Designing a nanobody against a DUF721 domain-containing protein

A proline at the start of a helix marks the site studied here, on a DUF721 domain-containing protein from Salinivirgaceae. A short strand lies beside the helix, and the binder is a nanobody.

Target sequence: MRRSNESSLGDLIDNWLKNHDKRSPIVKAHVVNRWEDFVGKMAARYTDYVKFDGDKLIVKMKSAVARRELEMIKTPLIEKINQEAGSEVVADIEFSS

Starting nanobody: QVQLVESGGGLAKPGGSLRLSCVATGTIFPNNLMGWYRQAPGKDRELVAEIYSDGYTNYADSVKGRFTISRDDAKNAVYLQMSDLKSEDTAVYYCNIVDIDDEGGHIVVAKYWGQGTRVTVSS

Structure prediction before any mutation:
Amino acid sequence: MRRSNESSLGDLIDNWLKNHDKRSPIVKAHVVNRWEDFVGKMAARYTDYVKFDGDKLIVKMKSAVARRELEMIKTPLIEKINQEAGSEVVADIEFSS
Amino acid sequence: QVQLVESGGGLAKPGGSLRLSCVATGTIFPNNLMGWYRQAPGKDRELVAEIYSDGYTNYADSVKGRFTISRDDAKNAVYLQMSDLKSEDTAVYYCNIVDIDDEGGHIVVAKYWGQGTRVTVSS
Repeated sequence: MRRSNESSLGDLIDNWLKNHDKRSPIVKAHVVNRWEDFVGKMAARYTDYVKFDGDKLIVKMKSAVARRELEMIKTPLIEKINQEAGSEVVADIEFSS
Repeated sequence: QVQLVESGGGLAKPGGSLRLSCVATGTIFPNNLMGWYRQAPGKDRELVAEIYSDGYTNYADSVKGRFTISRDDAKNAVYLQMSDLKSEDTAVYYCNIVDIDDEGGHIVVAKYWGQGTRVTVSS
């Protein structure tokens, strides 16, 4: 359980790790709710829906071009999302169209 | 159906304070996010502050140190304490709730918006 910043060790317990189950639905919902913030207005406009299935983010795009563009940046996108969420909430993104 | 009732807006002078309140009617899931957004004339709606059901908070840079978000789960309420108000804080403020439906790891959200409460900061 990590209540304070970095003293870390045996005494520093990350509330994320201790509350993983309880925080996971909230953090995942934050990701879904803020999809436009991660991908920008244009990509969000071409997004049909975003949801989670377990640790996998499911994204259906309205445009094959927009889908391909997001697939090219999948790894950096996952890293950006997890950094903003404060935990490793997204293991993978599955794009379709 | 969840409905949101905002109050506490009005006219303030620069450097003044206001406290916005938002009360949700109806049933909401234990996991949810509550927040305040604002929209100034001619601008896009922007996030001001949000608070998760576990107490984690997030603030726009423009309001850090001046605004404080809090919640009262017994009343299904969220509050925004605004201090050191500036003319750029003039906007319509909207309460937002993101209700979280978790069915075995399938996460779907429902978003609810209030009607807005006007805040005007002028001398």

All structures and binding effects are computed by a model, and none is measured. Numbering runs sequentially along each chain rather than by an antibody scheme. Target residues are always labelled as such, and all others belong to the nanobody. Each mutant is made from the best design so far and compared with it.

1. Problem: In CDR1, Asn31 touches target Ile26. In CDR3, Ile100 covers target Pro25, Ile26 and Ala29, while Val98 and Lys111 meet target Asn33, the lysine by a hydrogen bond. What follows from Asn31 to Arg, Val98 to Ile, Ile100 to His and Lys111 to Leu? Solution: The mutant scores below the starting design and has no reliable pose. Histidine may suit the nonpolar patch poorly, and leucine cannot replace the lysine's bond.

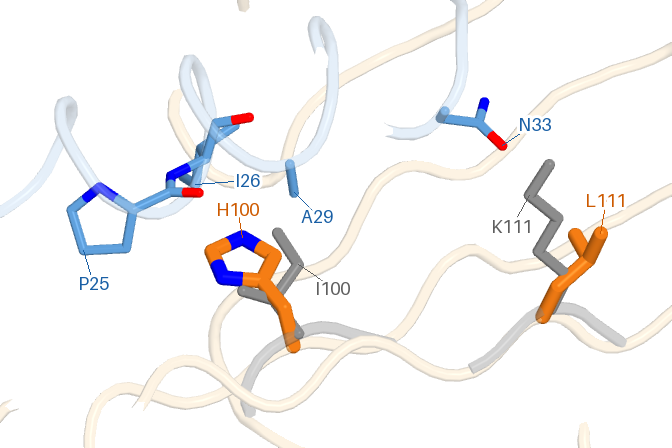
Ile100 to His and Lys111 to Leu beside target Pro25, Ile26, Ala29 and Asn33, with old side chains gray, new ones orange and target residues blue. In every panel, a dashed line is a polar contact in that particular model; the text follows the consensus of the predictions, so the two can differ.

2. Problem: Leu33 has no steady contact, Ser53 in CDR2 grazes target Ile26, Gly105 bonds backbone to backbone with target Gly54, and Lys111 bonds to target Asn33. How do Leu33 to Tyr, Ser53 to Leu, Gly105 to Ser and Lys111 to Tyr fare? Solution: A weaker binder is expected. The model cannot place it with confidence, perhaps because larger side chains crowd the interface.

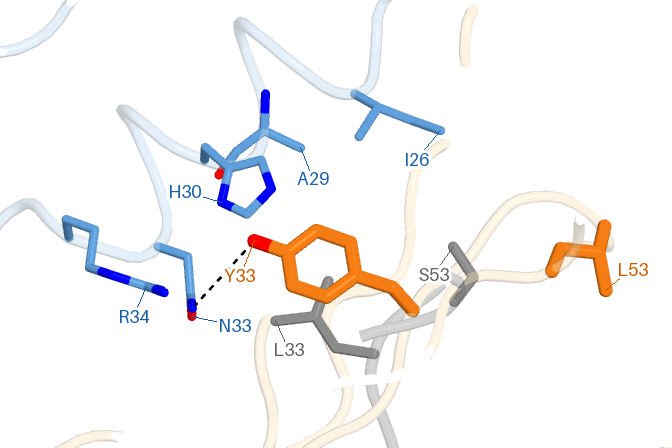
Leu33 to Tyr and Ser53 to Leu near target Ile26, Ala29 and His30.

3. Problem: Ile107 rests on target Pro25, Lys28, Ala29 and Phe52, and pairs with the backbone of that phenylalanine. What happens with Ile107 to Met, plus Leu33 to Gly at a position without steady contact? Solution: The pair is predicted to be damaging, and no dependable pose emerges. Both replacements are more flexible and may loosen their loops.

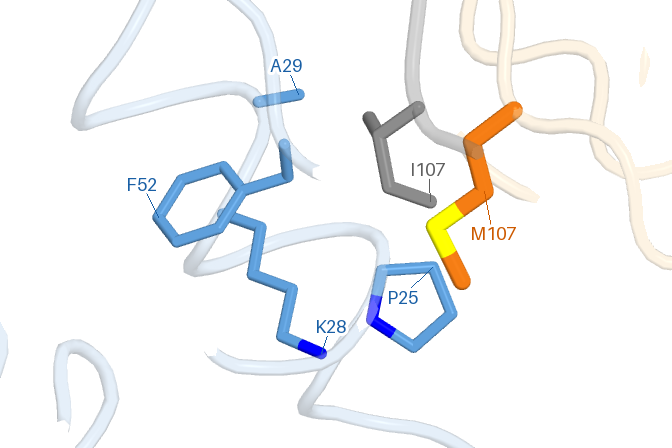
Ile107 to Met beside target Pro25, Lys28, Ala29 and Phe52.

4. Problem: Tyr52 lies against target Ile26 and His30, hydrogen bonding to the histidine, while Leu33 makes no lasting contact. What do Tyr52 to Thr and Leu33 to Ile do? Solution: The mutant scores above the starting design, and both mutations are kept. Thr52 and Ile33 both touch target Ile26, Asn31 leaves it, and His106 gains a hydrogen bond to target Asp53. Removing the bulky ring may let the helix settle against Ile33.

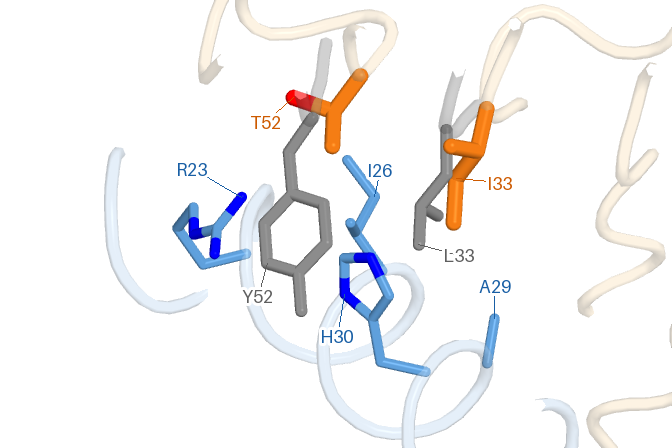
Tyr52 to Thr and Leu33 to Ile beside target Arg23, Ile26, Ala29 and His30.

5. Problem: His106 bonds to target Asp53, Val108 touches target Lys51, and Ile107 meets target Pro25, Lys28 and the backbone of target Phe52. What comes of His106 to Ile, Ile107 to Val and Val108 to Thr? Solution: A stronger binder is expected, so all three carry forward. Ile106 touches target Asp53 without the bond, the other two keep their partners, and Ile33 reaches target Trp16. The new residues all branch at the beta carbon, which favors an extended backbone and may help strand pairing.

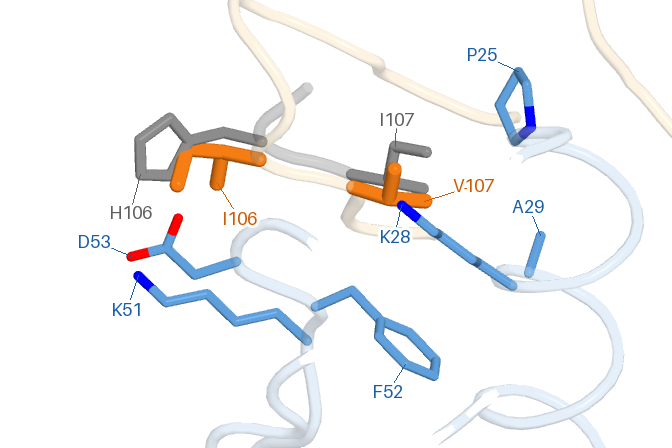
Ile107 to Val and His106 to Ile near target Pro25, Lys28, Phe52 and Asp53.

6. Problem: Thr57 brushes target Trp16. Asn58 touches target Leu12 and Trp16 and bonds to target Asn15 and the backbone of target Leu12, while Ile100 covers target Pro25, Ile26 and Ala29. How do Thr57 to Arg, Asn58 to Leu and Ile100 to Thr compare? Solution: By the model, this mutant is less likely to bind. The pose shifts, Leu58 keeps only nonpolar contact with target Leu12, and Tyr56 replaces Ile33 and Glu50 against target Trp16. Thr100 loses target Ile26, so thinner cover of the helix may contribute.

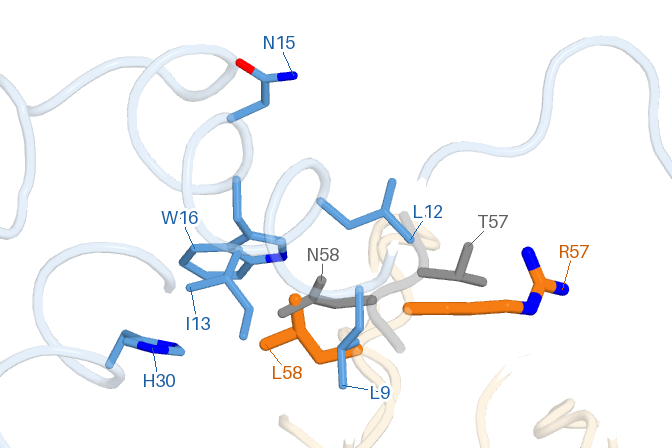
Asn58 to Leu and Thr57 to Arg near target Leu12, Asn15 and Trp16.

7. Problem: Thr52 touches target Trp16 and Ile26, Tyr56 meets target Asn19 and His20, and Asn58 bonds to target Leu12 and Asn15. What is the effect of Thr52 to Leu, Tyr56 to Gly and Asn58 to Lys? Solution: It scores below the best design so far. In a shifted pose, Leu52 meets target Ile26 and His30, Ile33 loses target Trp16 and Ile26, and Gly56 has no steady partner. Lys58 touches target Asp11 but nears the like charge of target Arg34. That repulsion or the larger Leu52 could be responsible.

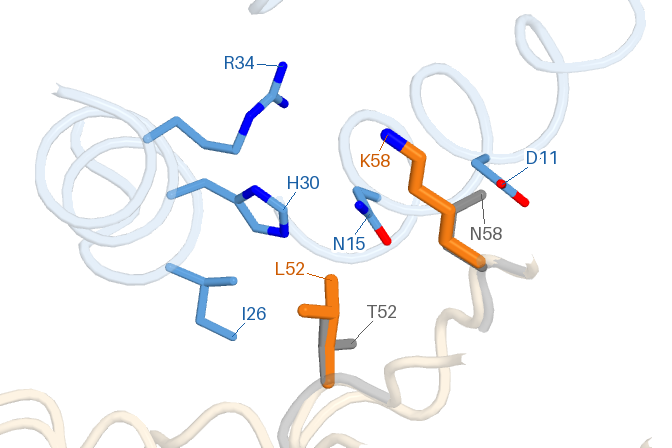
Asn58 to Lys and Thr52 to Leu near target Asp11, Ile26, His30 and Arg34.

8. Problem: Tyr56 rests on target Asn19 and His20, while Ile100 and Val107 both meet target Pro25, with the valine also pairing with target Phe52. What about Tyr56 to Gly, Ile100 to Ala and Val107 to Lys? Solution: A much weaker binder is expected, with no convincing pose. Alanine probably leaves the nonpolar patch uncovered, and lysine brings positive charge toward target Lys28.

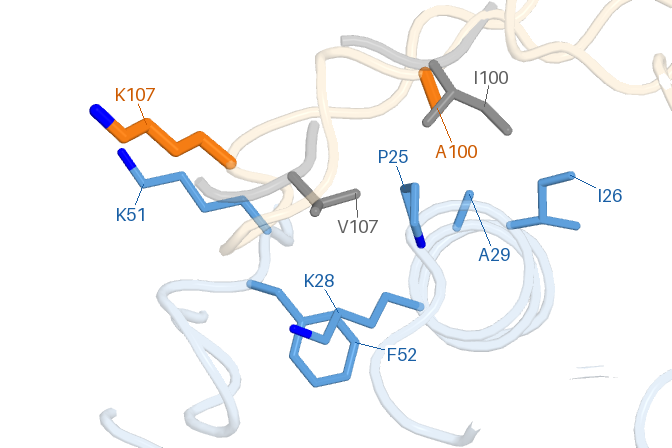
Val107 to Lys and Ile100 to Ala beside target Pro25, Ile26, Lys28 and Phe52.

9. Problem: Asn31 skims target Pro25 and Ile26, Thr52 touches target Trp16 and Ile26, Tyr56 meets target Asn19 and His20, and Ile106 touches target Asp53. Where do Asn31 to Ile, Thr52 to Ala, Tyr56 to Gly and Ile106 to Val lead? Solution: The set is predicted to be tolerated but brings no clear gain and is not kept. Ile31 sits against target Pro25 and Ile26, Ala52 retains target Ile26, and Val106 retains target Asp53. Gly56 loses the tyrosine's contacts and Lys111 its hydrogen bond, so gains and losses may cancel.

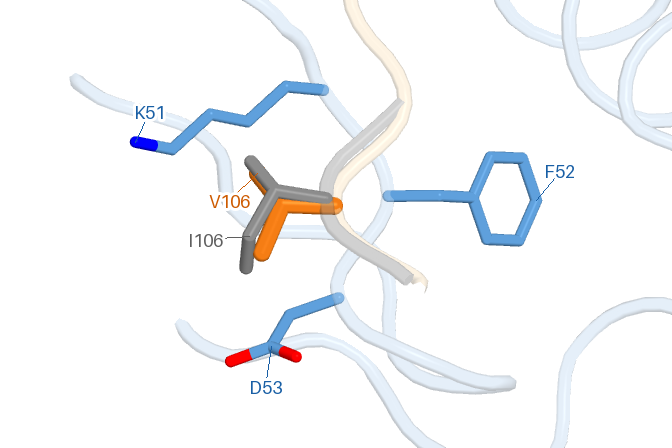
Ile106 to Val beside target Lys51, Phe52 and Asp53.

10. Problem: Asn31 grazes target Pro25 and Ile26, Tyr56 and Asn58 contact the target stretch from Leu12 to His20, and Asp99 has no steady partner. What results from Asn31 to Leu, Tyr56 to Ser, Asn58 to Lys and Asp99 to Asn? Solution: The combination is predicted to be advantageous and becomes the best design so far. The pose shifts, Leu31 settles on target Pro25, and Ile33 and Glu50 turn from target Trp16 to target His30, the glutamate forming a hydrogen bond. The other three new residues make no steady contact. The hold on the helix may matter more than the surrendered CDR2 contacts.

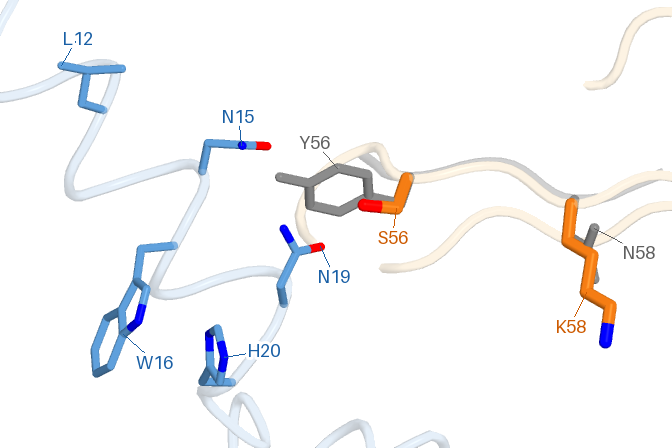
Asn58 to Lys and Tyr56 to Ser near target Leu12, Asn15, Trp16, Asn19 and His20.

11. Problem: Ser56 and Glu103 lack steady contacts, and Thr108 touches target Lys51. What changes with Ser56 to Gly, Glu103 to Asp and Thr108 to Ser? Solution: The mutant scores about level and is not adopted. Ser108 only brushes target Lys51, and Val107 gains target Pro25. These mild mutations probably spare the core of the interface.

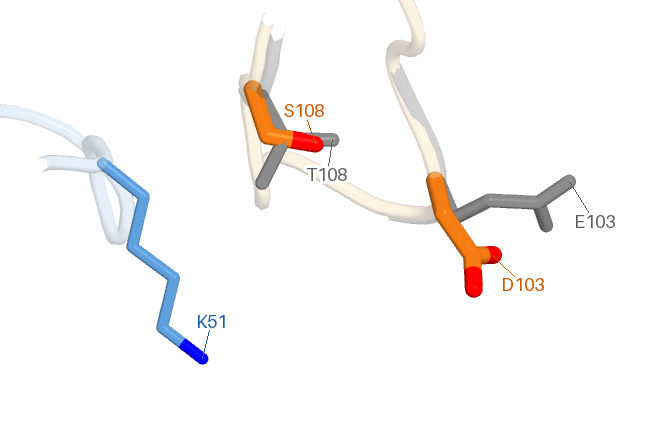
Thr108 to Ser and Glu103 to Asp, with target Lys51.

12. Problem: Glu50 bonds to target His30, Asp54 grazes target Arg23 and Ile26, Asp102 touches target Pro25, and Val107 meets target Lys28 and Phe52. How do Glu50 to Val, Asp54 to Asn, Asp102 to Glu and Val107 to Ala perform? Solution: Binding is far less likely, by the model, and the pose is uncertain. Val50 cannot bond to the histidine, and Ala107 may underfill the space between helix and strand.

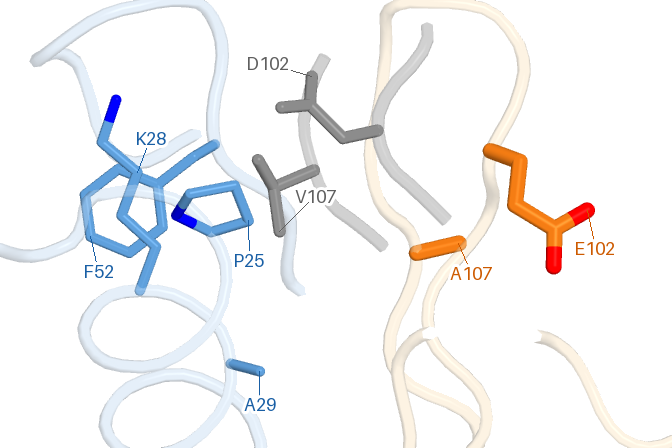
Val107 to Ala and Asp102 to Glu near target Pro25, Lys28, Ala29 and Phe52.

13. Problem: Leu31 and Asp102 touch target Pro25, Thr108 meets target Lys51, and Lys111 bonds to target Asn33. What do Leu31 to Gly, Asp102 to Ser, Thr108 to Ser and Lys111 to Ser bring? Solution: The mutant scores far below the best design so far. It docks differently, with Ser108 bonding to the backbone of target Gly54 and Ser111 to target Asn33. Gly31 and Ser102 both lose the proline, a plausible cause since Ser108 appeared in a tolerated mutant.

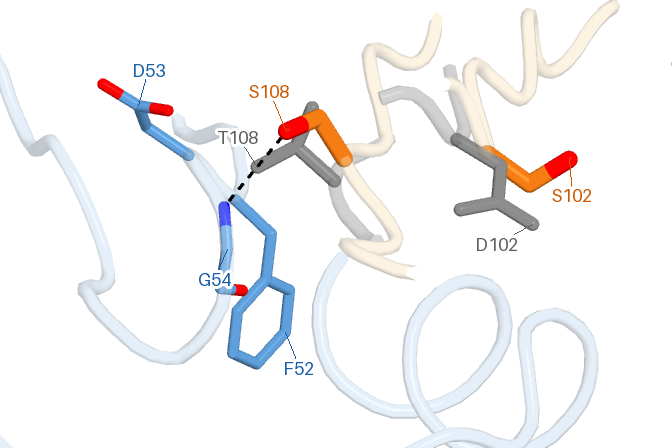
Thr108 to Ser and Asp102 to Ser near target Phe52, Asp53 and Gly54.

14. Problem: Leu31 touches target Pro25, Ile33 and Glu50 hold target His30, and Lys111 bonds to target Asn33. What is the outcome of Leu31 to Ile, Ile33 to Val, Glu50 to Asp and Lys111 to Tyr? Solution: These are predicted to be very damaging, and no trustworthy pose is found. The shorter Val33 and Asp50 may fall short of the histidine, and tyrosine may fit poorly by the asparagine.

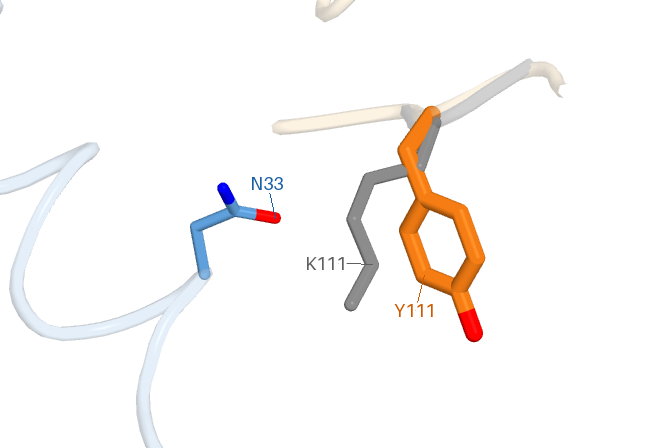
Lys111 to Tyr beside target Asn33.

15. Problem: Leu31 meets target Pro25, Glu50 bonds to target His30, and Val107 lies against target Lys28 and Phe52. What happens with Leu31 to Gln, Glu50 to Lys and Val107 to Asp? Solution: The model expects a far weaker binder and cannot settle on a pose. Two nonpolar contacts turn polar and the histidine's partner reverses charge, any of which could contribute.

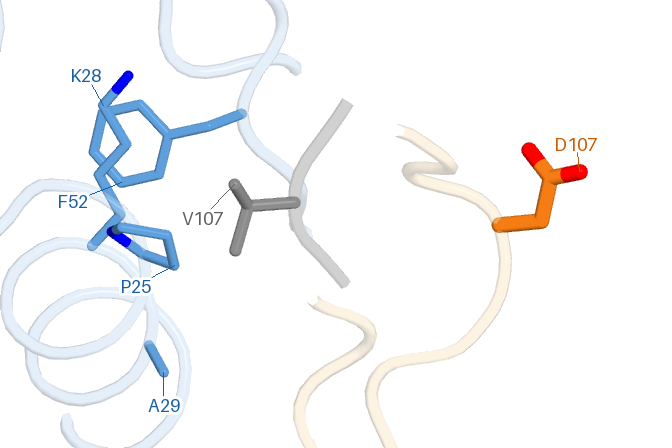
Val107 to Asp beside target Pro25, Lys28, Ala29 and Phe52.

16. Problem: Leu31 touches target Pro25, Asp54 skims target Arg23 and Ile26, Gly105 pairs with target Gly54, and Thr108 meets target Lys51. How do Leu31 to Asn, Asp54 to Leu, Gly105 to Ala and Thr108 to Tyr fare? Solution: The mutant is much less likely to bind, by the model, and lacks a credible pose. As in mutant 2, a side chain at position 105 may disturb a backbone shape that glycine allows.

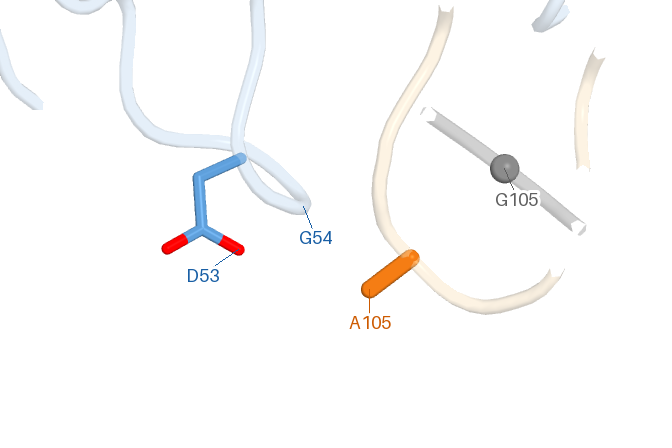
Gly105 to Ala beside target Asp53 and Gly54.

17. Problem: Asp54 brushes target Arg23 and Ile26, Val107 meets target Lys28 and Phe52, and Val109 covers target Ala29 and Val32. What follows from Asp54 to Ser, Val107 to Leu and Val109 to Ser? Solution: It scores far below the best design so far, without a reliable pose. Both valines give way to residues without beta branching, which may weaken the strand, and serine offers little nonpolar surface.

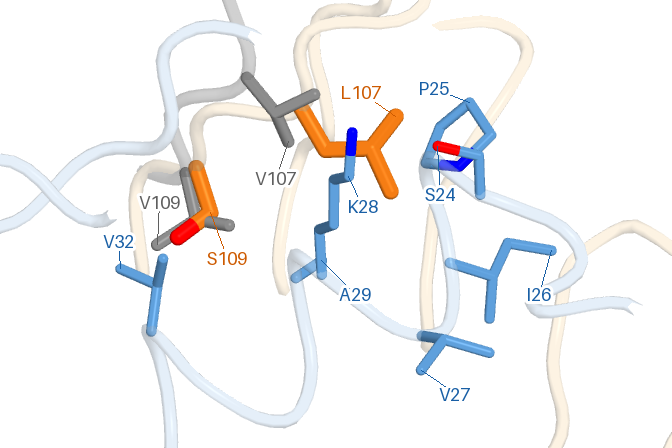
Val107 to Leu and Val109 to Ser beside target Pro25, Lys28, Ala29 and Val32.

18. Problem: Val98 grazes target Asn33, Ile100 covers target Pro25, Ile26 and Ala29, and Ile106 touches target Asp53. What do Val98 to Ala, Ile100 to Val and Ile106 to Val do? Solution: A weaker binder is expected. Ala98 and Val106 keep their partners, but Val100 retains only target Ala29, and Lys111 loses its hydrogen bond. That bond also vanished in the tolerated mutant 9, making the shorter Val100 the likelier cause.

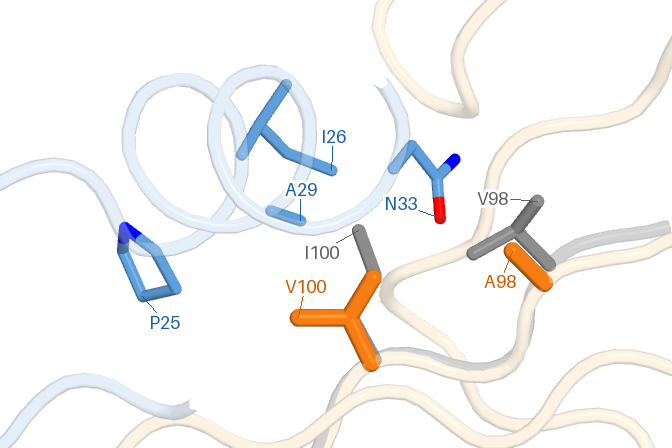
Ile100 to Val and Val98 to Ala beside target Pro25, Ile26, Ala29 and Asn33.

19. Problem: Thr52 touches target Ile26, Asp102 meets target Pro25, Val107 pairs with target Phe52, and Lys111 bonds to target Asn33. What comes of Thr52 to Trp, Asp102 to Ile, Val107 to Asp and Lys111 to Ser? Solution: The set is predicted to be strongly damaging. In a different pose, Trp52 and Ser111 keep their partners and Ile102 moves to target Trp16. Asp107 forms a salt bridge with target Lys28 but pairs with target Gly54 instead, suggesting that the charge pair cannot make up for a displaced strand.

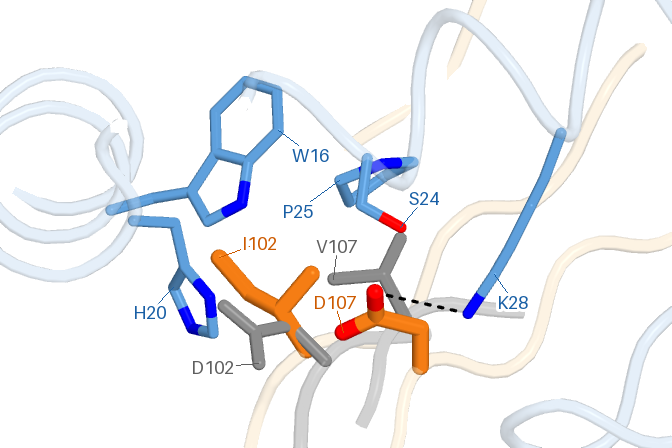
Val107 to Asp and Asp102 to Ile near target Trp16, Pro25 and Lys28.

The best design overall is mutant 10, which also carries the mutations of mutants 4 and 5. It scores far above the starting design, and its predicted interface is confident.

Final nanobody: QVQLVESGGGLAKPGGSLRLSCVATGTIFPLNIMGWYRQAPGKDRELVAEITSDGSTKYADSVKGRFTISRDDAKNAVYLQMSDLKSEDTAVYYCNIVNIDDEGGIVTVAKYWGQGTRVTVSS

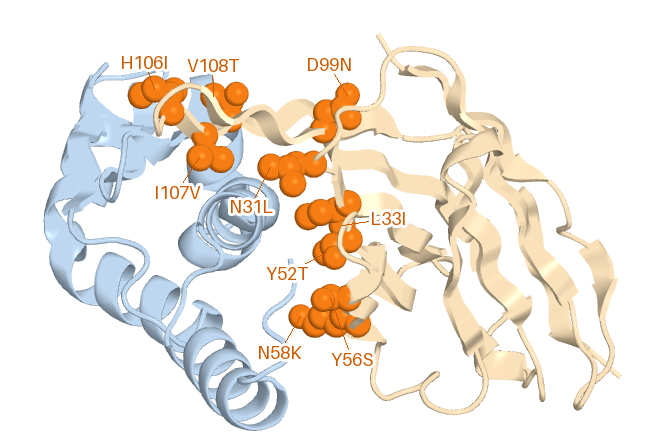
The whole final complex, with the target pale blue, the nanobody pale orange and side chains that differ from the start as orange spheres.

What does this target want from a binder? Every mutant combines several mutations, so preferences at single positions are inferences. The predictions favor nonpolar cover of the target helix, with Ile100 over target Pro25, Ile26 and Ala29, Leu31 on target Pro25, and Val109 on target Ala29 and Val32. They also favor backbone pairing with the target's strand, using glycine at position 105 and a beta-branched, nonpolar residue at 107.

Around this core, the modelled interface has Ile33 and Glu50 at target His30, a small residue at position 52 by target Ile26, Asp102 at target Pro25, Lys111 bonded to target Asn33, and a framework salt bridge from Asp44 to target Lys41. Positions 56, 103, 106 and 108 appear to accept some change, and contacts near target Trp16 seem dispensable. The predictions argue against shrinking Ile100 or making it polar, adding a side chain at 105, putting charged or unbranched residues at 107, and shortening Glu50 or removing its negative charge.